# Side-chain changes in a minibinder against an SH2 domain-containing protein

The target, an SH2 domain-containing protein from Atherinomorphae: MVQLPDSVFIESTETSFVEKLFKDEPIPPQDGLYGIRNSGTKTSKVLVVWDTSIGKARNYRLFEENGCIFLESELTFPNLSALIEHYHCHPLPHHGSLCLQKPYSRTLSF

The starting binder, 76 residues long: GPGAAAAGDYLSERELAEYHREYIPEFRRLFRRVEGNPALYDELQGLVDDLNEVDNESQLRAFQRRFERTRRRVAQ

Folding the sequences together gives this model.
Amino acid sequence: MVQLPDSVFIESTETSFVEKLFKDEPIPPQDGLYGIRNSGTKTSKVLVVWDTSIGKARNYRLFEENGCIFLESELTFPNLSALIEHYHCHPLPHHGSLCLQKPYSRTLSF
Amino acid sequence: GPGAAAAGDYLSERELAEYHREYIPEFRRLFRRVEGNPALYDELQGLVDDLNEVDNESQLRAFQRRFERTRRRVAQ
């Protein structure tokens, strides 16, 4: 079962803010680095995943219906951890070889 | 509140899910048709990104216009 650091939940409605956090780290962001931001209305969450091939992040709205969570309704999961575990091992929809890898971790350095 | 003339109308989560379900089969069909065309393949991926970022009617309409232009290019 995947455990997520609190830092993966980013208090922003903007993909560009998440991208800045990724790029502010000393080591360039790698494929599959991910964070979770708020949607523009703050009523849902958006999975933000780094894609080195374009030097930008991809976005996947996280839908919740009938006690399930999903990126596309054809494949649903009982919770966020299950969704993340699946897409660690399988490509994200429509983006070929891109899988979830490391959750964004805030730097706790002094 | 909402209702600033420039803000556009936010879509509910239910409406966003319904639009998403409507477009995903269309995306799957289009991706199969452009399998040998990297430029169109990349364009379709950008459209998926746009759809996933839609929050309001103005953004939805902008997405729909871009989607229709791309669909016509794929048909050619």

The target site includes strand residues R58 to R61, F63, E65 and F70, flanked by loops carrying S39 to S44, L71 to E74, and H94 and H95. The binder faces it with helices 2 and 3 and neighbouring loops.

All structures and binding effects here are computed, and none has been measured. Each mutant is compared with the parent sequence, the best design up to that point.

## H20Y

Does H20Y improve the fit with the target? No, predicted binding becomes far worse.

H20, in binder helix 2, rests against target F63. With tyrosine, the binder can no longer be placed reliably on the target. The larger ring may not fit here, and the change is dropped.

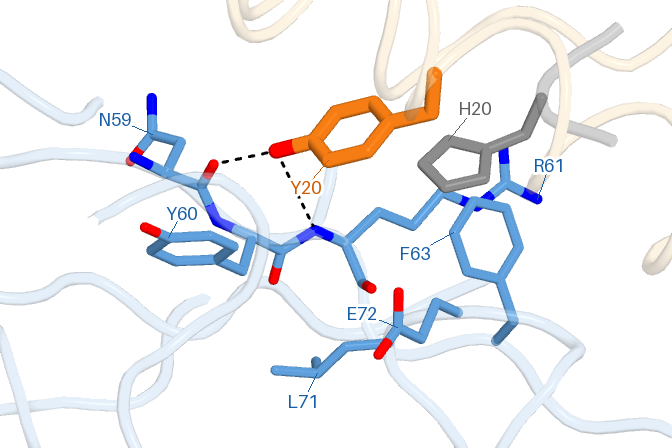
H20Y with target N59, Y60, R61, F63, L71 and E72, showing the old side chain in gray, the new in orange and the target in blue. Dashes in these pictures mark polar contacts in a single prediction; the text counts only contacts that most of the models share.

## F31Y

Might the F31Y mutant be expected to bind more poorly? No, binding should be similar.

F31, in binder helix 2, touches target H94, whereas tyrosine makes no lasting contact. That suggests the contact contributes little. The parent sequence keeps F31.

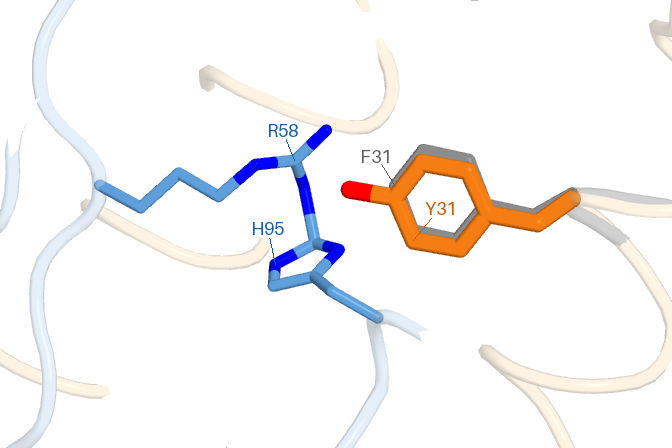
F31Y near target R58 and H95, with the old binder overlaid on the new pose.

## E13I

Assume E13I is introduced. Is binding predicted to drop? No, it is predicted to rise.

E13, in binder helix 2, hydrogen-bonds to target T43 and S44 and forms a salt bridge with R61. Isoleucine gives up those bonds and lies against S44, R61 and F63. Binder L16 also reaches R61, and binder Q45 gains a hydrogen bond to target H95. The added nonpolar contact plausibly outweighs the lost bonds in this setting. This mutant becomes the parent sequence.

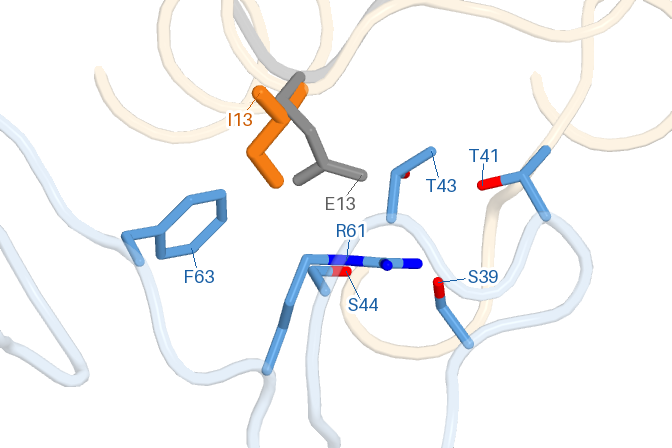
E13I with target S39, T41, T43, S44, R61 and F63.

## R28A

A colleague thinks R28A weakens binding. Do the predictions agree? Yes, the mutant is expected to bind more poorly.

R28, in binder helix 2, forms salt bridges with target E72 and E74. Alanine is short and uncharged and reaches neither, so this acidic loop probably benefits from a positive partner. R28 stays.

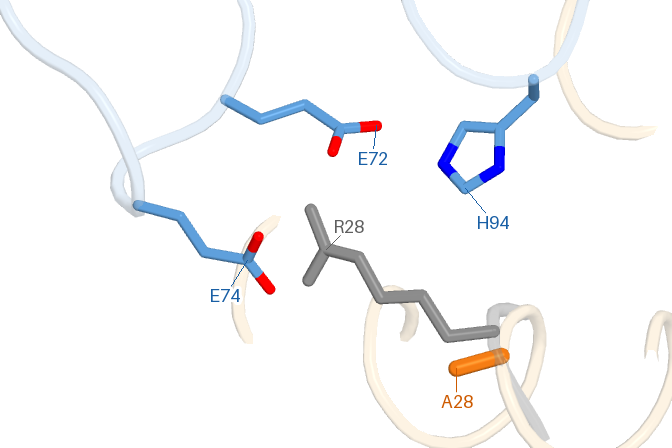
R28A with target E72, E74 and H94.

## L16I

Is the predicted effect of L16I on affinity enhancing, neutral or detrimental? About neutral.

L16, in binder helix 2, leans on target R61. Isoleucine keeps that contact and adds target F63, but binder I13 loses its own contact with F63. One hydrophobic side chain seems simply to stand in for another. L16 is retained.

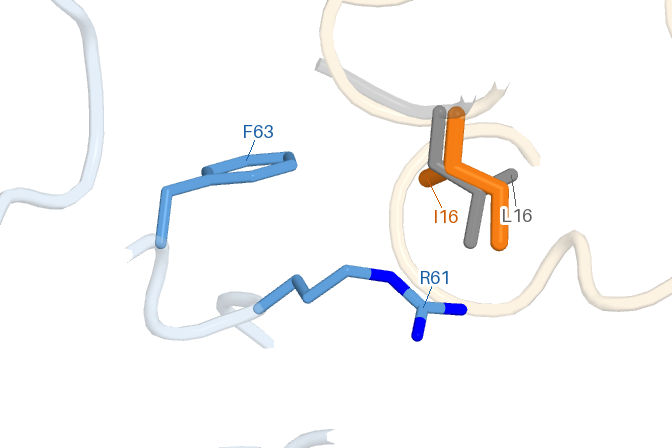
L16I with target R61 and F63.

## N52E

Does N52E make the interface more complementary? No, modelled binding worsens sharply.

N52, in binder helix 3, hydrogen-bonds to the backbone of target N59 and sits against N59 and Y60, while its own backbone bonds to R61. The mutant yields no dependable binding arrangement. Glutamate is longer, charged and lacks the amide's hydrogen-bond donor, which likely suits it poorly to this strand. N52 stays.

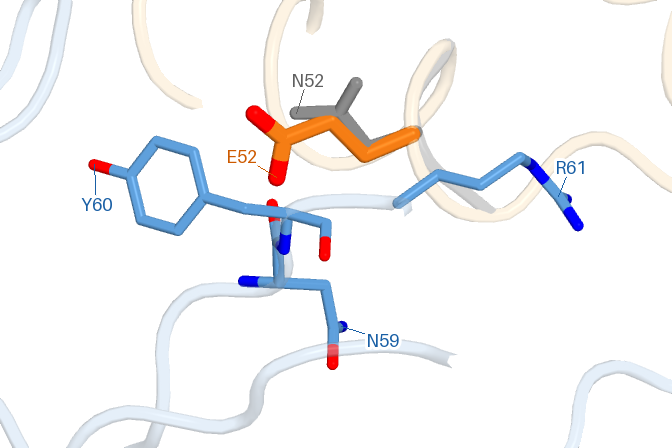
N52E with target N59, Y60 and R61, the mutant overlaid on the earlier design's pose.

## A17L

Should we expect poorer binding from A17L? No, it should bind better.

A17, in binder helix 2, touches only target F63. Leucine extends across F63, E65 and F70, and binder R21 gains a hydrogen bond to target S73. The larger hydrophobic side chain probably covers an aromatic patch that alanine leaves partly open. The parent sequence now carries I13 and L17.

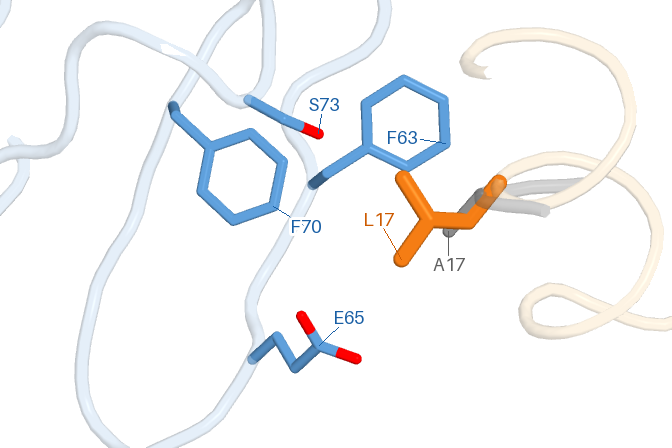
A17L with target F63, E65, F70 and S73.

## I24M

Suppose I24M is made. Is binding predicted to fall? Yes, it is.

I24, in binder helix 2, nestles against target E72. Methionine leaves E72 and only grazes target H94, and binder R28 loses its salt bridge to E72. The branched, less flexible isoleucine may help hold this region together, and it is kept.

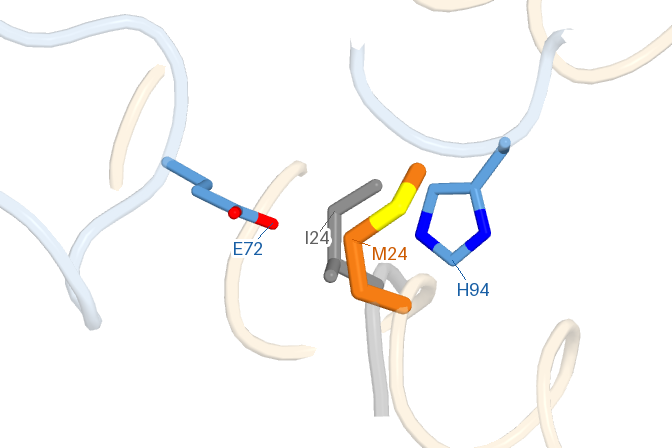
I24M with target E72 and H94.

## E26Q

Is a colleague right to expect weaker binding from E26Q? No, predicted binding is comparable.

Neither glutamate nor glutamine at this position in binder helix 2 makes steady contact with the target, which likely explains why the charge matters little. Binder R28 picks up contact with target E74, without evident benefit. The parent sequence is unchanged.

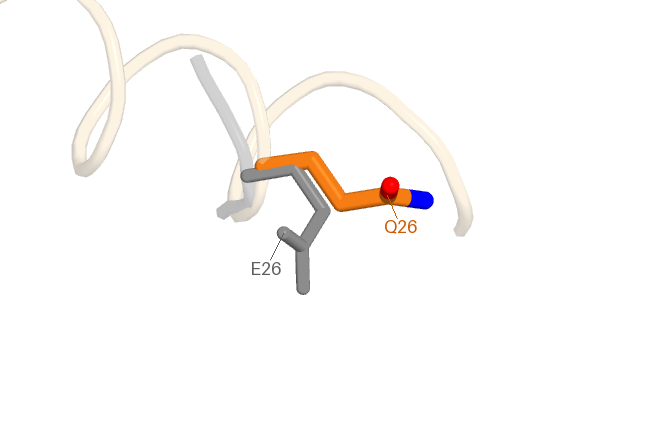
E26Q, with no target residue close enough to draw.

## V54I

Would V54I be classed as enhancing, neutral or detrimental? Its computed effect on affinity is roughly neutral.

V54, in the binder loop after helix 3, hydrogen-bonds to target R61 through its backbone, and isoleucine does the same. Binder R28 again settles against target E74. A backbone bond is presumably indifferent to so small a side-chain change. V54 stays.

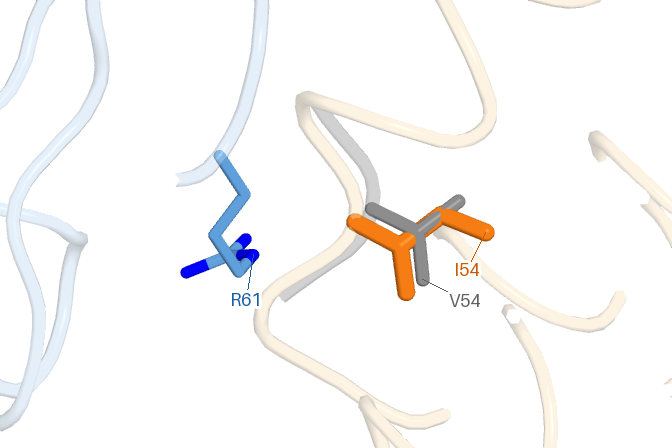
V54I with target R61.

## I13E

Does I13E improve complementarity with the target? Yes, predicted binding improves.

Binder I13 lies against target S44 and F63. Glutamate instead hydrogen-bonds to T41, T43 and S44, whose side chains all offer hydroxyl groups. Binder D55 gains contact with target G40 and T41, while binder L16 loses R61.

This reverses the earlier E13I change, but L17 is now present. With leucine covering F63, position 13 may be more useful bonding to the polar loop, though the contacts cannot prove it. The new parent sequence has E13 and L17.

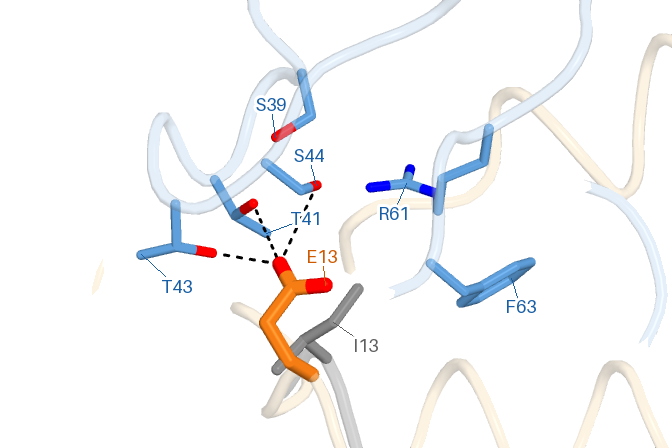
I13E with target S39, T41, T43, S44, R61 and F63.

## N52E

Might N52E be expected to weaken binding in this parent sequence? Yes, much poorer binding is expected.

Binder N52 still sits against target N59 and Y60, bonded to the N59 backbone, and glutamate again leaves the complex without a trustworthy model. The repeat suggests a local mismatch that the changes in helix 2 cannot offset. N52 is kept.

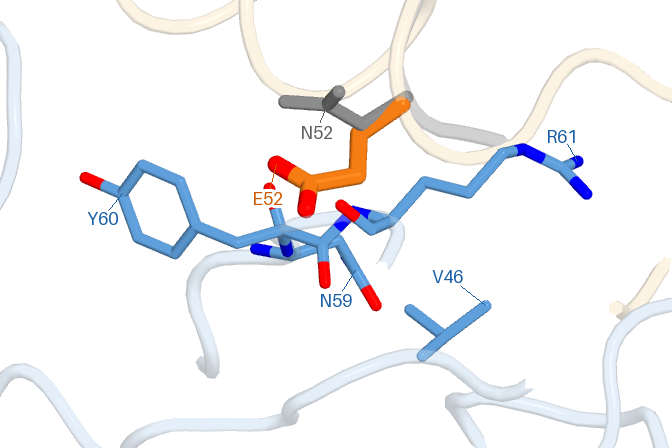
N52E with target V46, N59, Y60 and R61, the mutant overlaid on the earlier design's pose.

## E13R

If E13R is introduced, is binding predicted to decline? Yes, a drop is predicted.

Binder E13 bonds to target T41, T43 and S44. Arginine holds only T43, touching it and bonding to its backbone, and binder D55 loses its snug fit against target G40 and T41. A long hydrogen-bond donor seems to suit this loop less well than a carboxylate. E13 stays.

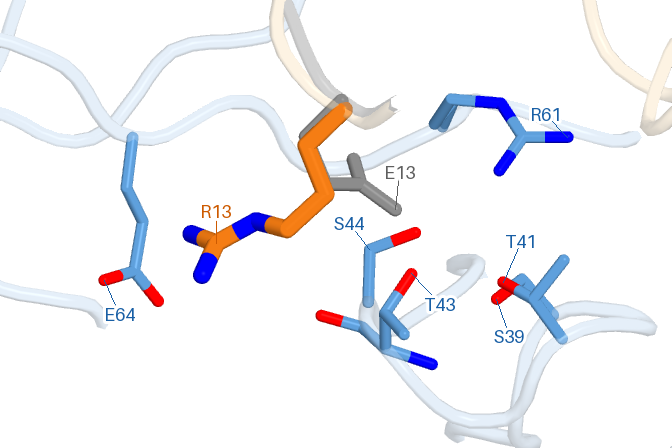
E13R with target S39, T41, T43, S44, R61 and E64.

## E13Y

My colleague suspects E13Y binds more poorly than the parent sequence. Is that so? Yes, according to the prediction.

Tyrosine touches target T43, S44 and F63 and bonds to the E64 backbone, but gives up glutamate's hydrogen bonds to the loop. Binder L17 loses target E65, and binder D55 loses T41. The ring's new contacts apparently fail to repay these losses, so E13 is retained.

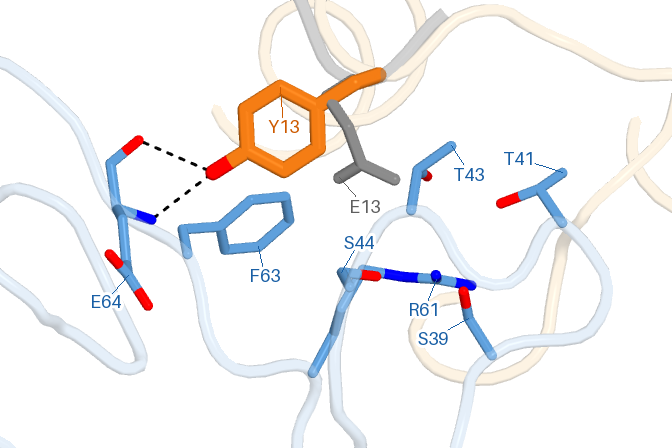
E13Y with target S39, T41, T43, S44, R61, F63 and E64.

## D55F

Is D55F enhancing, neutral or detrimental for predicted affinity? Detrimental.

D55, in the binder loop after helix 3, hydrogen-bonds to the backbone of target G40 and forms a salt bridge with R61. Phenylalanine still touches G40 and T41 but makes neither bond. Binder E13 also loses its bond to target T41, and binder Q45 its packing against H95. The polar interactions appear to be what counts here, and D55 stays.

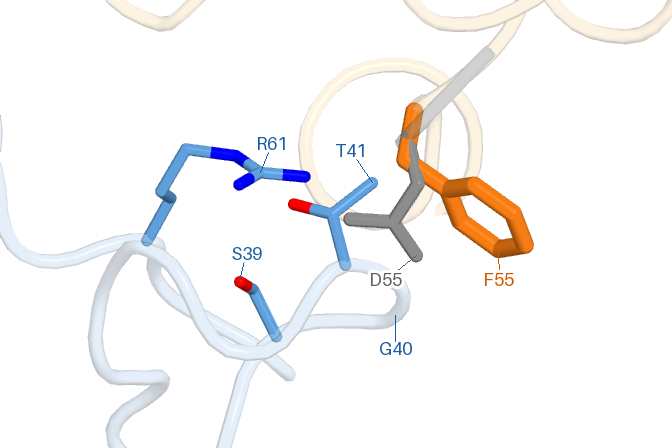
D55F with target S39, G40, T41 and R61.

## D49L

Does D49L give a better match to the target? No, predicted binding is far worse.

D49, in binder helix 3, forms a salt bridge with target R58 and hydrogen-bonds to the N59 backbone. Leucine merely rests against R58, and binder Q45 no longer packs against target H95. Leaving those polar target groups without their partner is the likely cost. D49 is kept.

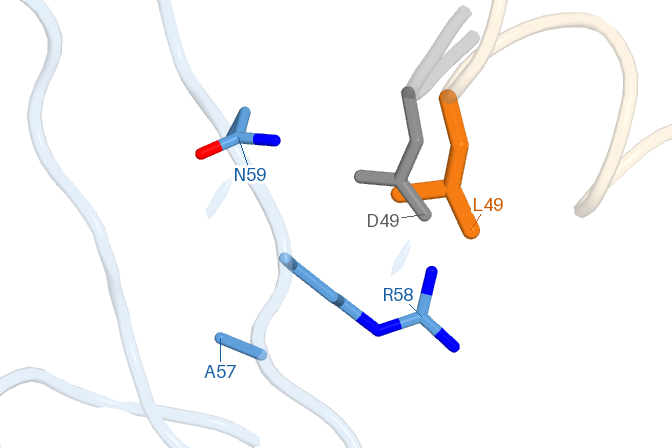
D49L with target A57, R58 and N59.

## What this target wants from a binder

The best design overall is: GPGAAAAGDYLSERELLEYHREYIPEFRRLFRRVEGNPALYDELQGLVDDLNEVDNESQLRAFQRRFERTRRRVAQ

It differs from the start only by A17L, since position 13 returns to glutamate. It is predicted to bind far better than the start, with a confidently modelled interface.

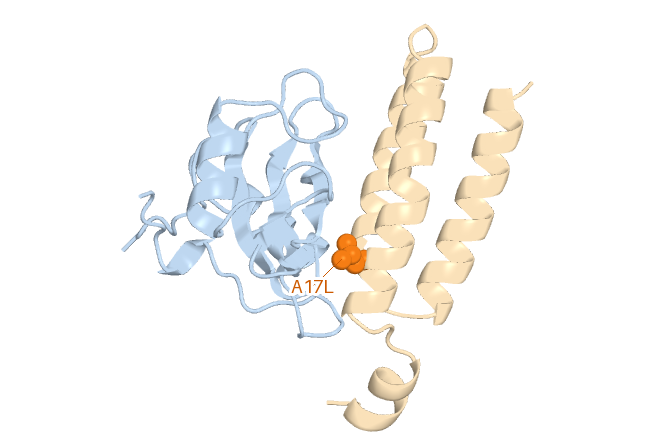
The final complex, with the target in pale blue, the binder in pale orange and the side chain that differs from the start as orange spheres.

In binder helix 2, the predictions favor leucine at 17 over target F63 and F70, histidine rather than tyrosine at 20, and branched I24 with positive R28 at the E72 and E74 loop. With L17 present, they favor glutamate at 13 for the T41 to S44 loop over isoleucine, arginine or tyrosine.

In helix 3 and the following loop, they favor short polar side chains: D49 for target R58, N52 for the N59 backbone, and D55 for G40 and R61. Conservative changes at binder positions 16, 26, 31 and 54 make little predicted difference. The changes most to avoid are tyrosine at 20, glutamate at 52, and hydrophobic replacements for the aspartates, especially D49.